# A nanobody against an archaeal DUF2073 protein

The target is an archaeal protein containing a DUF2073 domain. Its site comprises a helix (Q44 to E54), the following loop, a strand (I63 to T67), and nearby S83 and R90.

Target: MKIEIISEKVTRRLSSSDKVRMIIERVKGKSILVLEERLRPEEQAELIKETMLEIDFRDFNGIEVVTLNGEKKGGKITVVAPSDIVEVTREGDMISLMYVAGCIK

Starting nanobody: DVQLVESGGGVVQPGGSLRLSCVASGYDFSNIYFGWYRQAPGKEREKVAHILGGGETYYADSAKGRFTISRDESKNTVYLQMNSLRPEDTAAYYCRAWTTGDILSYWGQGTLVTVSS

Predicted starting complex, target first:
Amino acid sequence: MKIEIISEKVTRRLSSSDKVRMIIERVKGKSILVLEERLRPEEQAELIKETMLEIDFRDFNGIEVVTLNGEKKGGKITVVAPSDIVEVTREGDMISLMYVAGCIK
Amino acid sequence: DVQLVESGGGVVQPGGSLRLSCVASGYDFSNIYFGWYRQAPGKEREKVAHILGGGETYYADSAKGRFTISRDESKNTVYLQMNSLRPEDTAAYYCRAWTTGDILSYWGQGTLVTVSS
């Protein structure tokens, strides 16, 4: 399992579809992604749909996505993680990651 | 934010049936997808069924022909009808919702299903 922090410079160069594919492929590879942006609603919808289609492939139980918006639109961070490894939650201005029970061996 | 509350679990004999319910709030049906997942003791959580906003359904191989996912938009409720239950269906069953926003996936707390003589 890896944690990959991806700068806005990288994601800014991607089309919405390429961004969604990149997210899915890396999380299927057991990466936790930290993106310096909030996904657009249409990107979120595409990500949800594509993820649900990919879940039918046995070794992938989908993704958890939590965005920290900050109080005034600054400091946007999105965390994307594989659902079968970690639980991702937001408490105000903090994002927490916790191992899913029974996943640590 | 979406909140999910499952119910309908219990103890049932092999061959029996149960209907699980998941009452959801804080969502727009056109943008929300739902699923049922289960986790048996000592096993990984696995998908059981998905239902998309347009009503299209998908099932795990273990559920096909026995389980039916459905939704009632007027009651903000998603169901899992489980027929021909077997001991290997014993698990905690979790409702899951997917929607746009700051959090894209939500889980219920689970309801226990036990299939035993």

Numbering is sequential along each chain, with no antibody scheme. All structures and outcomes here come from computer prediction, and none from experiment. Each design mutates the parent, the best design so far.

## CDR3 at the strand, CDR1 and CDR2 at the helix

D102V+S105E, in CDR3, makes computed binding go down. D102 forms salt bridges with target R38 and R90 and hydrogen bonds with T67 and N69, whereas valine only grazes V65. E105 gains a hydrogen bond to target S83 but sits near the like-charged E64, and the pose shifts. Either mutation could be responsible.

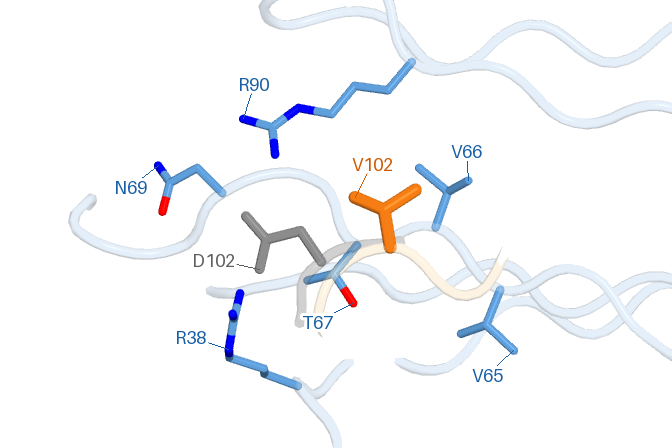
D102V near target R38, T67, N69 and R90, with the old side chain gray, the new one orange and target residues blue. These views use one predicted model apiece and draw its polar contacts as dashes; the text goes by what most predictions agree on, which may be fewer bonds.

F34L+H50R, in CDR1 and CDR2, is predicted to be harmful. In the parent, F34 only brushes target M52, while H50 rests against M52 and I55. The mutant has no reliable pose to inspect, but a long, charged arginine may suit this nonpolar patch poorly.

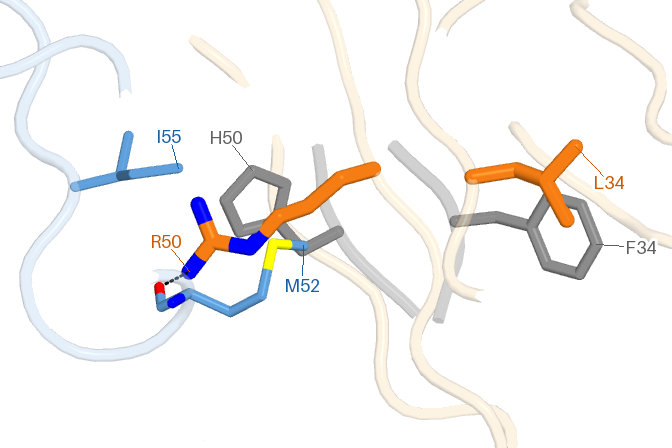
H50R and F34L with target M52 and I55.

With Y33K+I103R, computed binding falls sharply. Y33 in CDR1 covers target I48 and M52, and I103 in CDR3 touches V66. No convincing complex emerges, plausibly because both mutations put charge against hydrophobic surface.

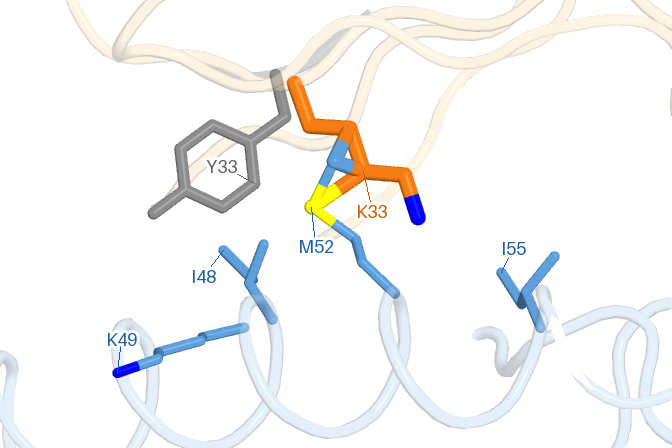
Y33K with target I48, K49, M52 and I55.

## Position 104 and its surroundings

Y58D+L104A is predicted to be helpful and becomes the parent. Position 58, in CDR2, makes little contact before or after. In CDR3, L104 lies against target Q44, I48 and V65 and pairs backbones with V65, yet alanine keeps no lasting contact. The pose shifts: framework Y37 and R45 meet target F57, and binder L52 reaches K49, while the R96 salt bridge to target E64 is lost. The smaller residue may allow a better overall fit, though the two mutations are not separated.

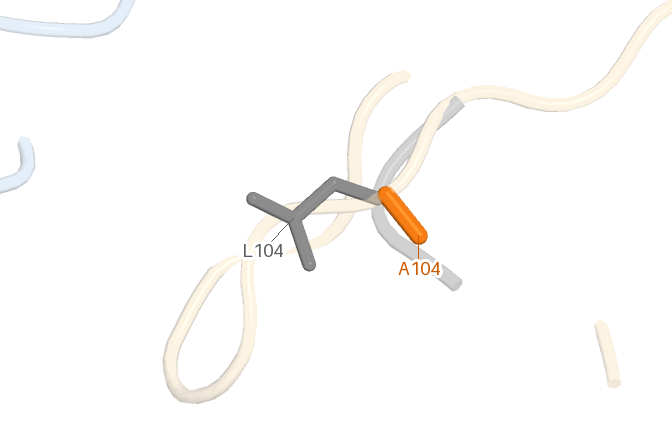
L104A, with the old binder laid onto the new pose and no target residue close enough to draw.

A104F alone sends computed binding down. Phenylalanine contacts target Q44, L47, I48 and V65 and restores the backbone pairing. However, the pose shifts again, pulling Y37 and R45 off target F57 and binder L52 off K49. Bulk here seems to buy local contacts at the expense of the wider interface.

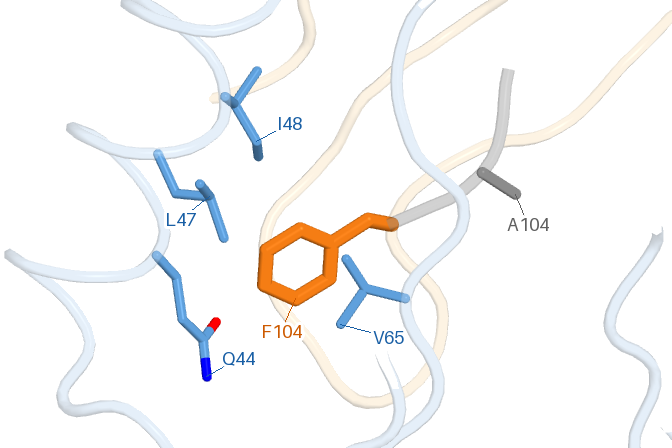
A104F with target Q44, L47, I48 and V65.

## CDR2 and CDR3 along the helix and strand

E56D+W98M+G101Q is predicted to be very harmful. In CDR2, the shorter aspartate loses E56's salt bridge to target K49. In CDR3, methionine keeps W98's contacts with I48 and M52 but misses I55, and glutamine loses G101's backbone hydrogen bond to Q44. Any of these losses could matter.

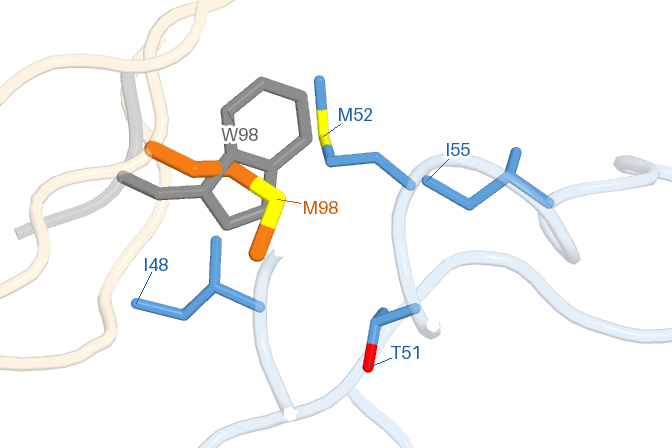
W98M with target I48, T51, M52 and I55.

Computed binding drops steeply with T99L, a single CDR3 mutation. Both residues merely skim target I48, so local contacts do not explain the result. Farther away, framework Y37, R45 and W107 all leave target F57. Threonine may help shape the loop so that the framework can dock.

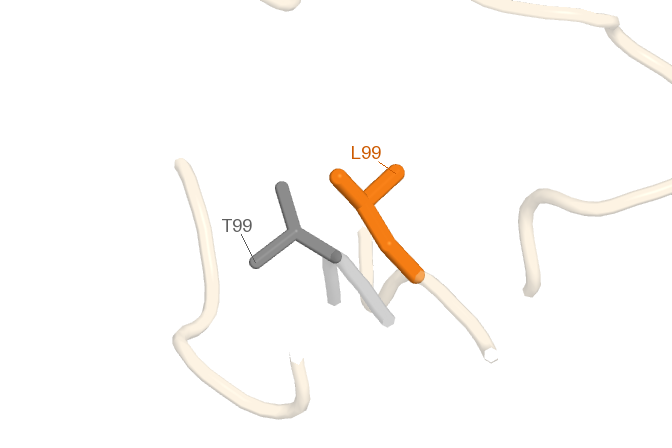
T99L, with no target residue close enough to draw.

D58V+G101I also lowers computed binding greatly. The parent's D58 hardly reaches target L53, while G101 bonds to Q44 through its backbone. The mutant cannot be placed with confidence. Branched isoleucine may lack the room or backbone freedom that glycine has, although valine could contribute.

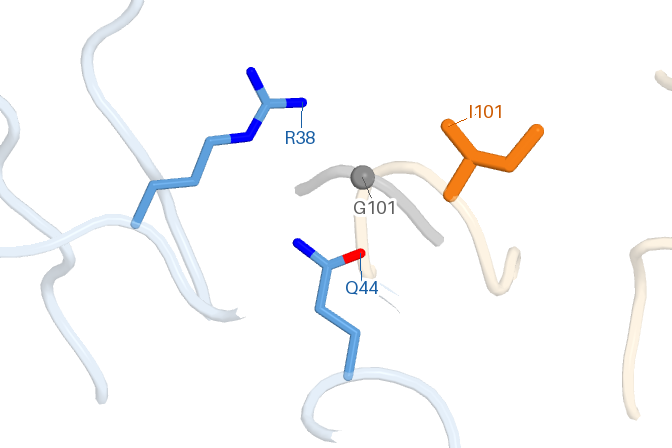
G101I with target R38 and Q44.

For G101A+D102N, the prediction is strongly harmful. Even small alanine loses the bond to target Q44. Neutral asparagine gives up D102's salt bridge to R90, its hydrogen bond to the T67 backbone and its contact with V66. Binder I103, which pairs backbones with target V65 in this parent, loses that pairing too.

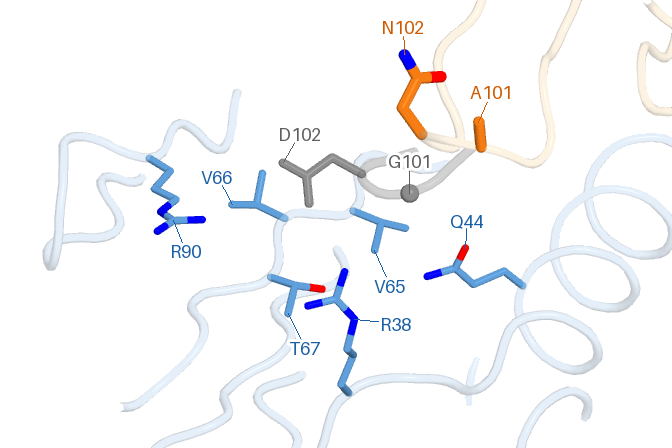
D102N and G101A near target R38, Q44, T67 and R90.

T99E+D102N takes computed binding far down. Glutamate, like threonine, scarcely touches target I48. N102 again loses the R90 and T67 interactions, and I103 again unpairs from V65. The repeated pattern suggests that aspartate anchors CDR3 to the strand, but D102N is never tested alone, and position 99 is itself sensitive.

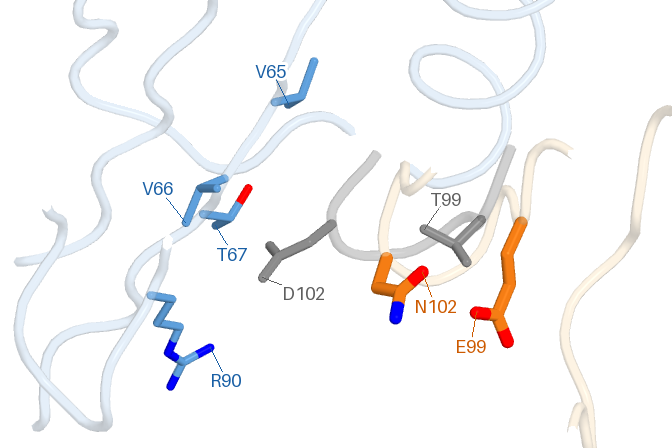
D102N and T99E with target V65, V66, T67 and R90.

## Position 58 and the helix around K49 and L53

D28T+I32L+D58Y raises computed binding, and all three mutations carry forward. The two CDR1 positions have no stable target contact before or after. Restored Y58 hydrogen-bonds to target K49 and lies against K49 and L53, where aspartate hardly touches. Framework K47 also gains hydrogen bonds to the backbone of target L53 and I55. Tyrosine is the likeliest contributor, hinting that the earlier gain came from L104A.

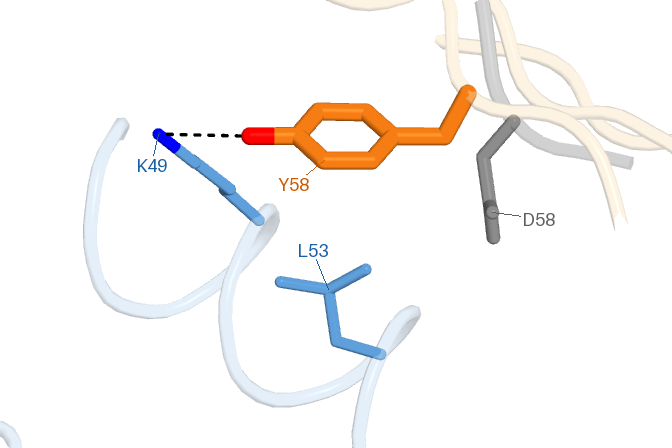
D58Y with target K49 and L53.

Y58L+A104Y is predicted to do great harm. It removes the ring that meets target K49 and L53 and puts a large ring at 104, where alanine makes no steady contact. There is no dependable pose, but the outcome fits the cost of bulk seen with A104F.

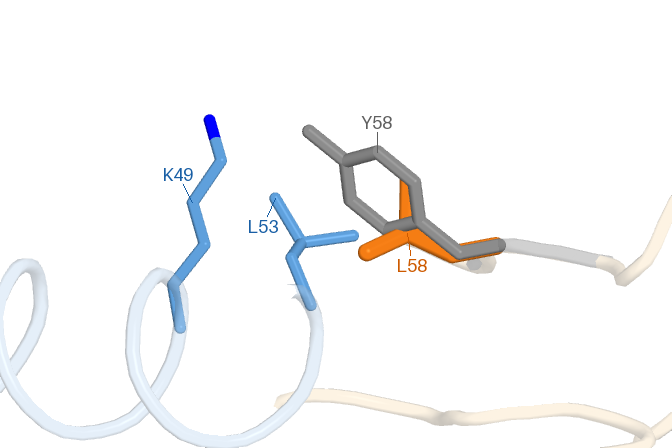
Y58L near target K49 and L53, with the variant laid onto the earlier design's pose.

Y58W by itself is predicted to be helpful, giving a new parent. Tryptophan gives up tyrosine's contacts with target K49, including the hydrogen bond, and keeps L53. That bond is evidently dispensable, and the broader ring may cover the leucine better.

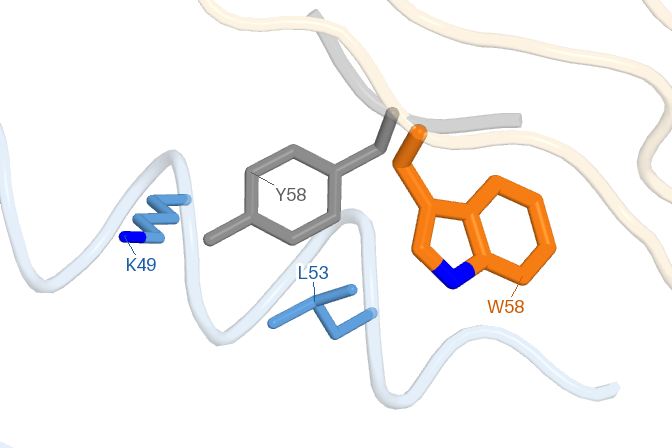
Y58W with target K49 and L53.

## The hydrophobic face around I48 and M52

Under Y33L+G101S+I103Y, computed binding plunges. In the parent, Y33 covers target I48 and M52, and G101 bonds to Q44. I103 now plays L104's original role, nestling against Q44, I48 and V65 and pairing backbones with V65. With three contact residues changed and no trustworthy pose, the loss cannot be assigned to one.

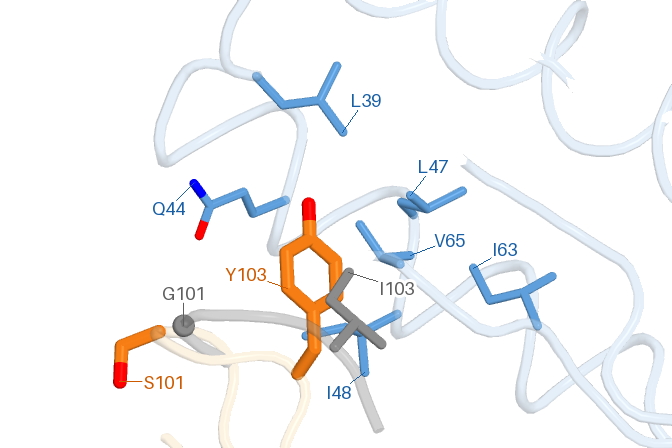
I103Y and G101S near target Q44, L47, I48, I63 and V65.

F34W+L52Y makes computed binding go up and is kept. W34 in CDR1 only brushes target M52, as phenylalanine does, and Y52 in CDR2 meets K49 and M52, as leucine does. The unchanged contacts leave the gain unexplained, though larger rings might pack more fully.

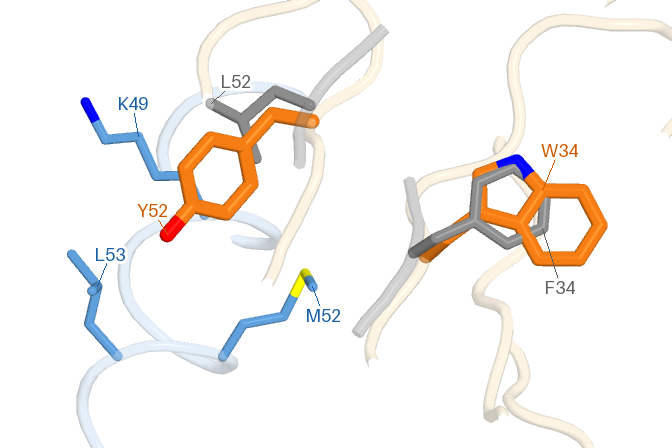
L52Y and F34W with target K49, M52 and L53.

W58Y+I103W is predicted to be harmful. Position 58 still touches target L53. W103 reaches L47 and I63 as well as isoleucine's partners, but loses the backbone pairing with V65, and G101's bond to Q44 disappears. Tryptophan may crowd the loop, although undoing the helpful Y58W could also account for the decline.

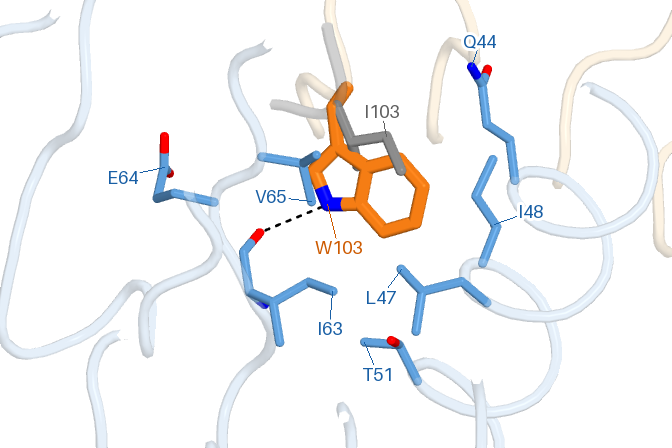
I103W near target Q44, L47, I48, I63 and V65.

## What the target wants

The best design comes from the F34W+L52Y step and differs from the start by D28T+I32L+F34W+L52Y+Y58W+L104A. Its computed binding is far higher than the starting nanobody's, and its interface is modelled with confidence.

Best design: DVQLVESGGGVVQPGGSLRLSCVASGYTFSNLYWGWYRQAPGKEREKVAHIYGGGETWYADSAKGRFTISRDESKNTVYLQMNSLRPEDTAAYYCRAWTTGDIASYWGQGTLVTVSS

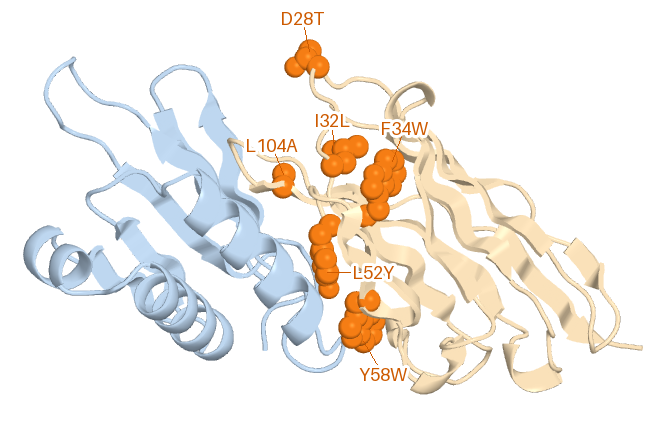
The final complex, with the target pale blue, the binder pale orange and side chains that differ from the start as orange spheres.

The predictions favor aromatic cover for the target helix: binder Y33, H50 and W98 over the I48, M52 and I55 patch, Y52 against K49 and M52, and W58 on L53. At the edges, binder E56 pairs with target K49, framework K47 bonds to the target backbone, and R96 bonds to N61. Framework Y37, R45 and W107 gather around target F57.

In CDR3, they favor threonine at 99, glycine at 101 beside target Q44, and an acidic D102 facing R90 and T67. Position 103 suits a moderately sized hydrophobic residue that preserves backbone pairing with target V65, and 104 is best kept small. The evidence is most direct at 58, 99 and 104, where single mutations are tested.

The predictions argue against charge on the hydrophobic face, replacing T99, G101 or D102, and large rings at 103 or 104. Extra local contacts do not appear to pay when they disturb the strand pairing or the framework's seat on target F57.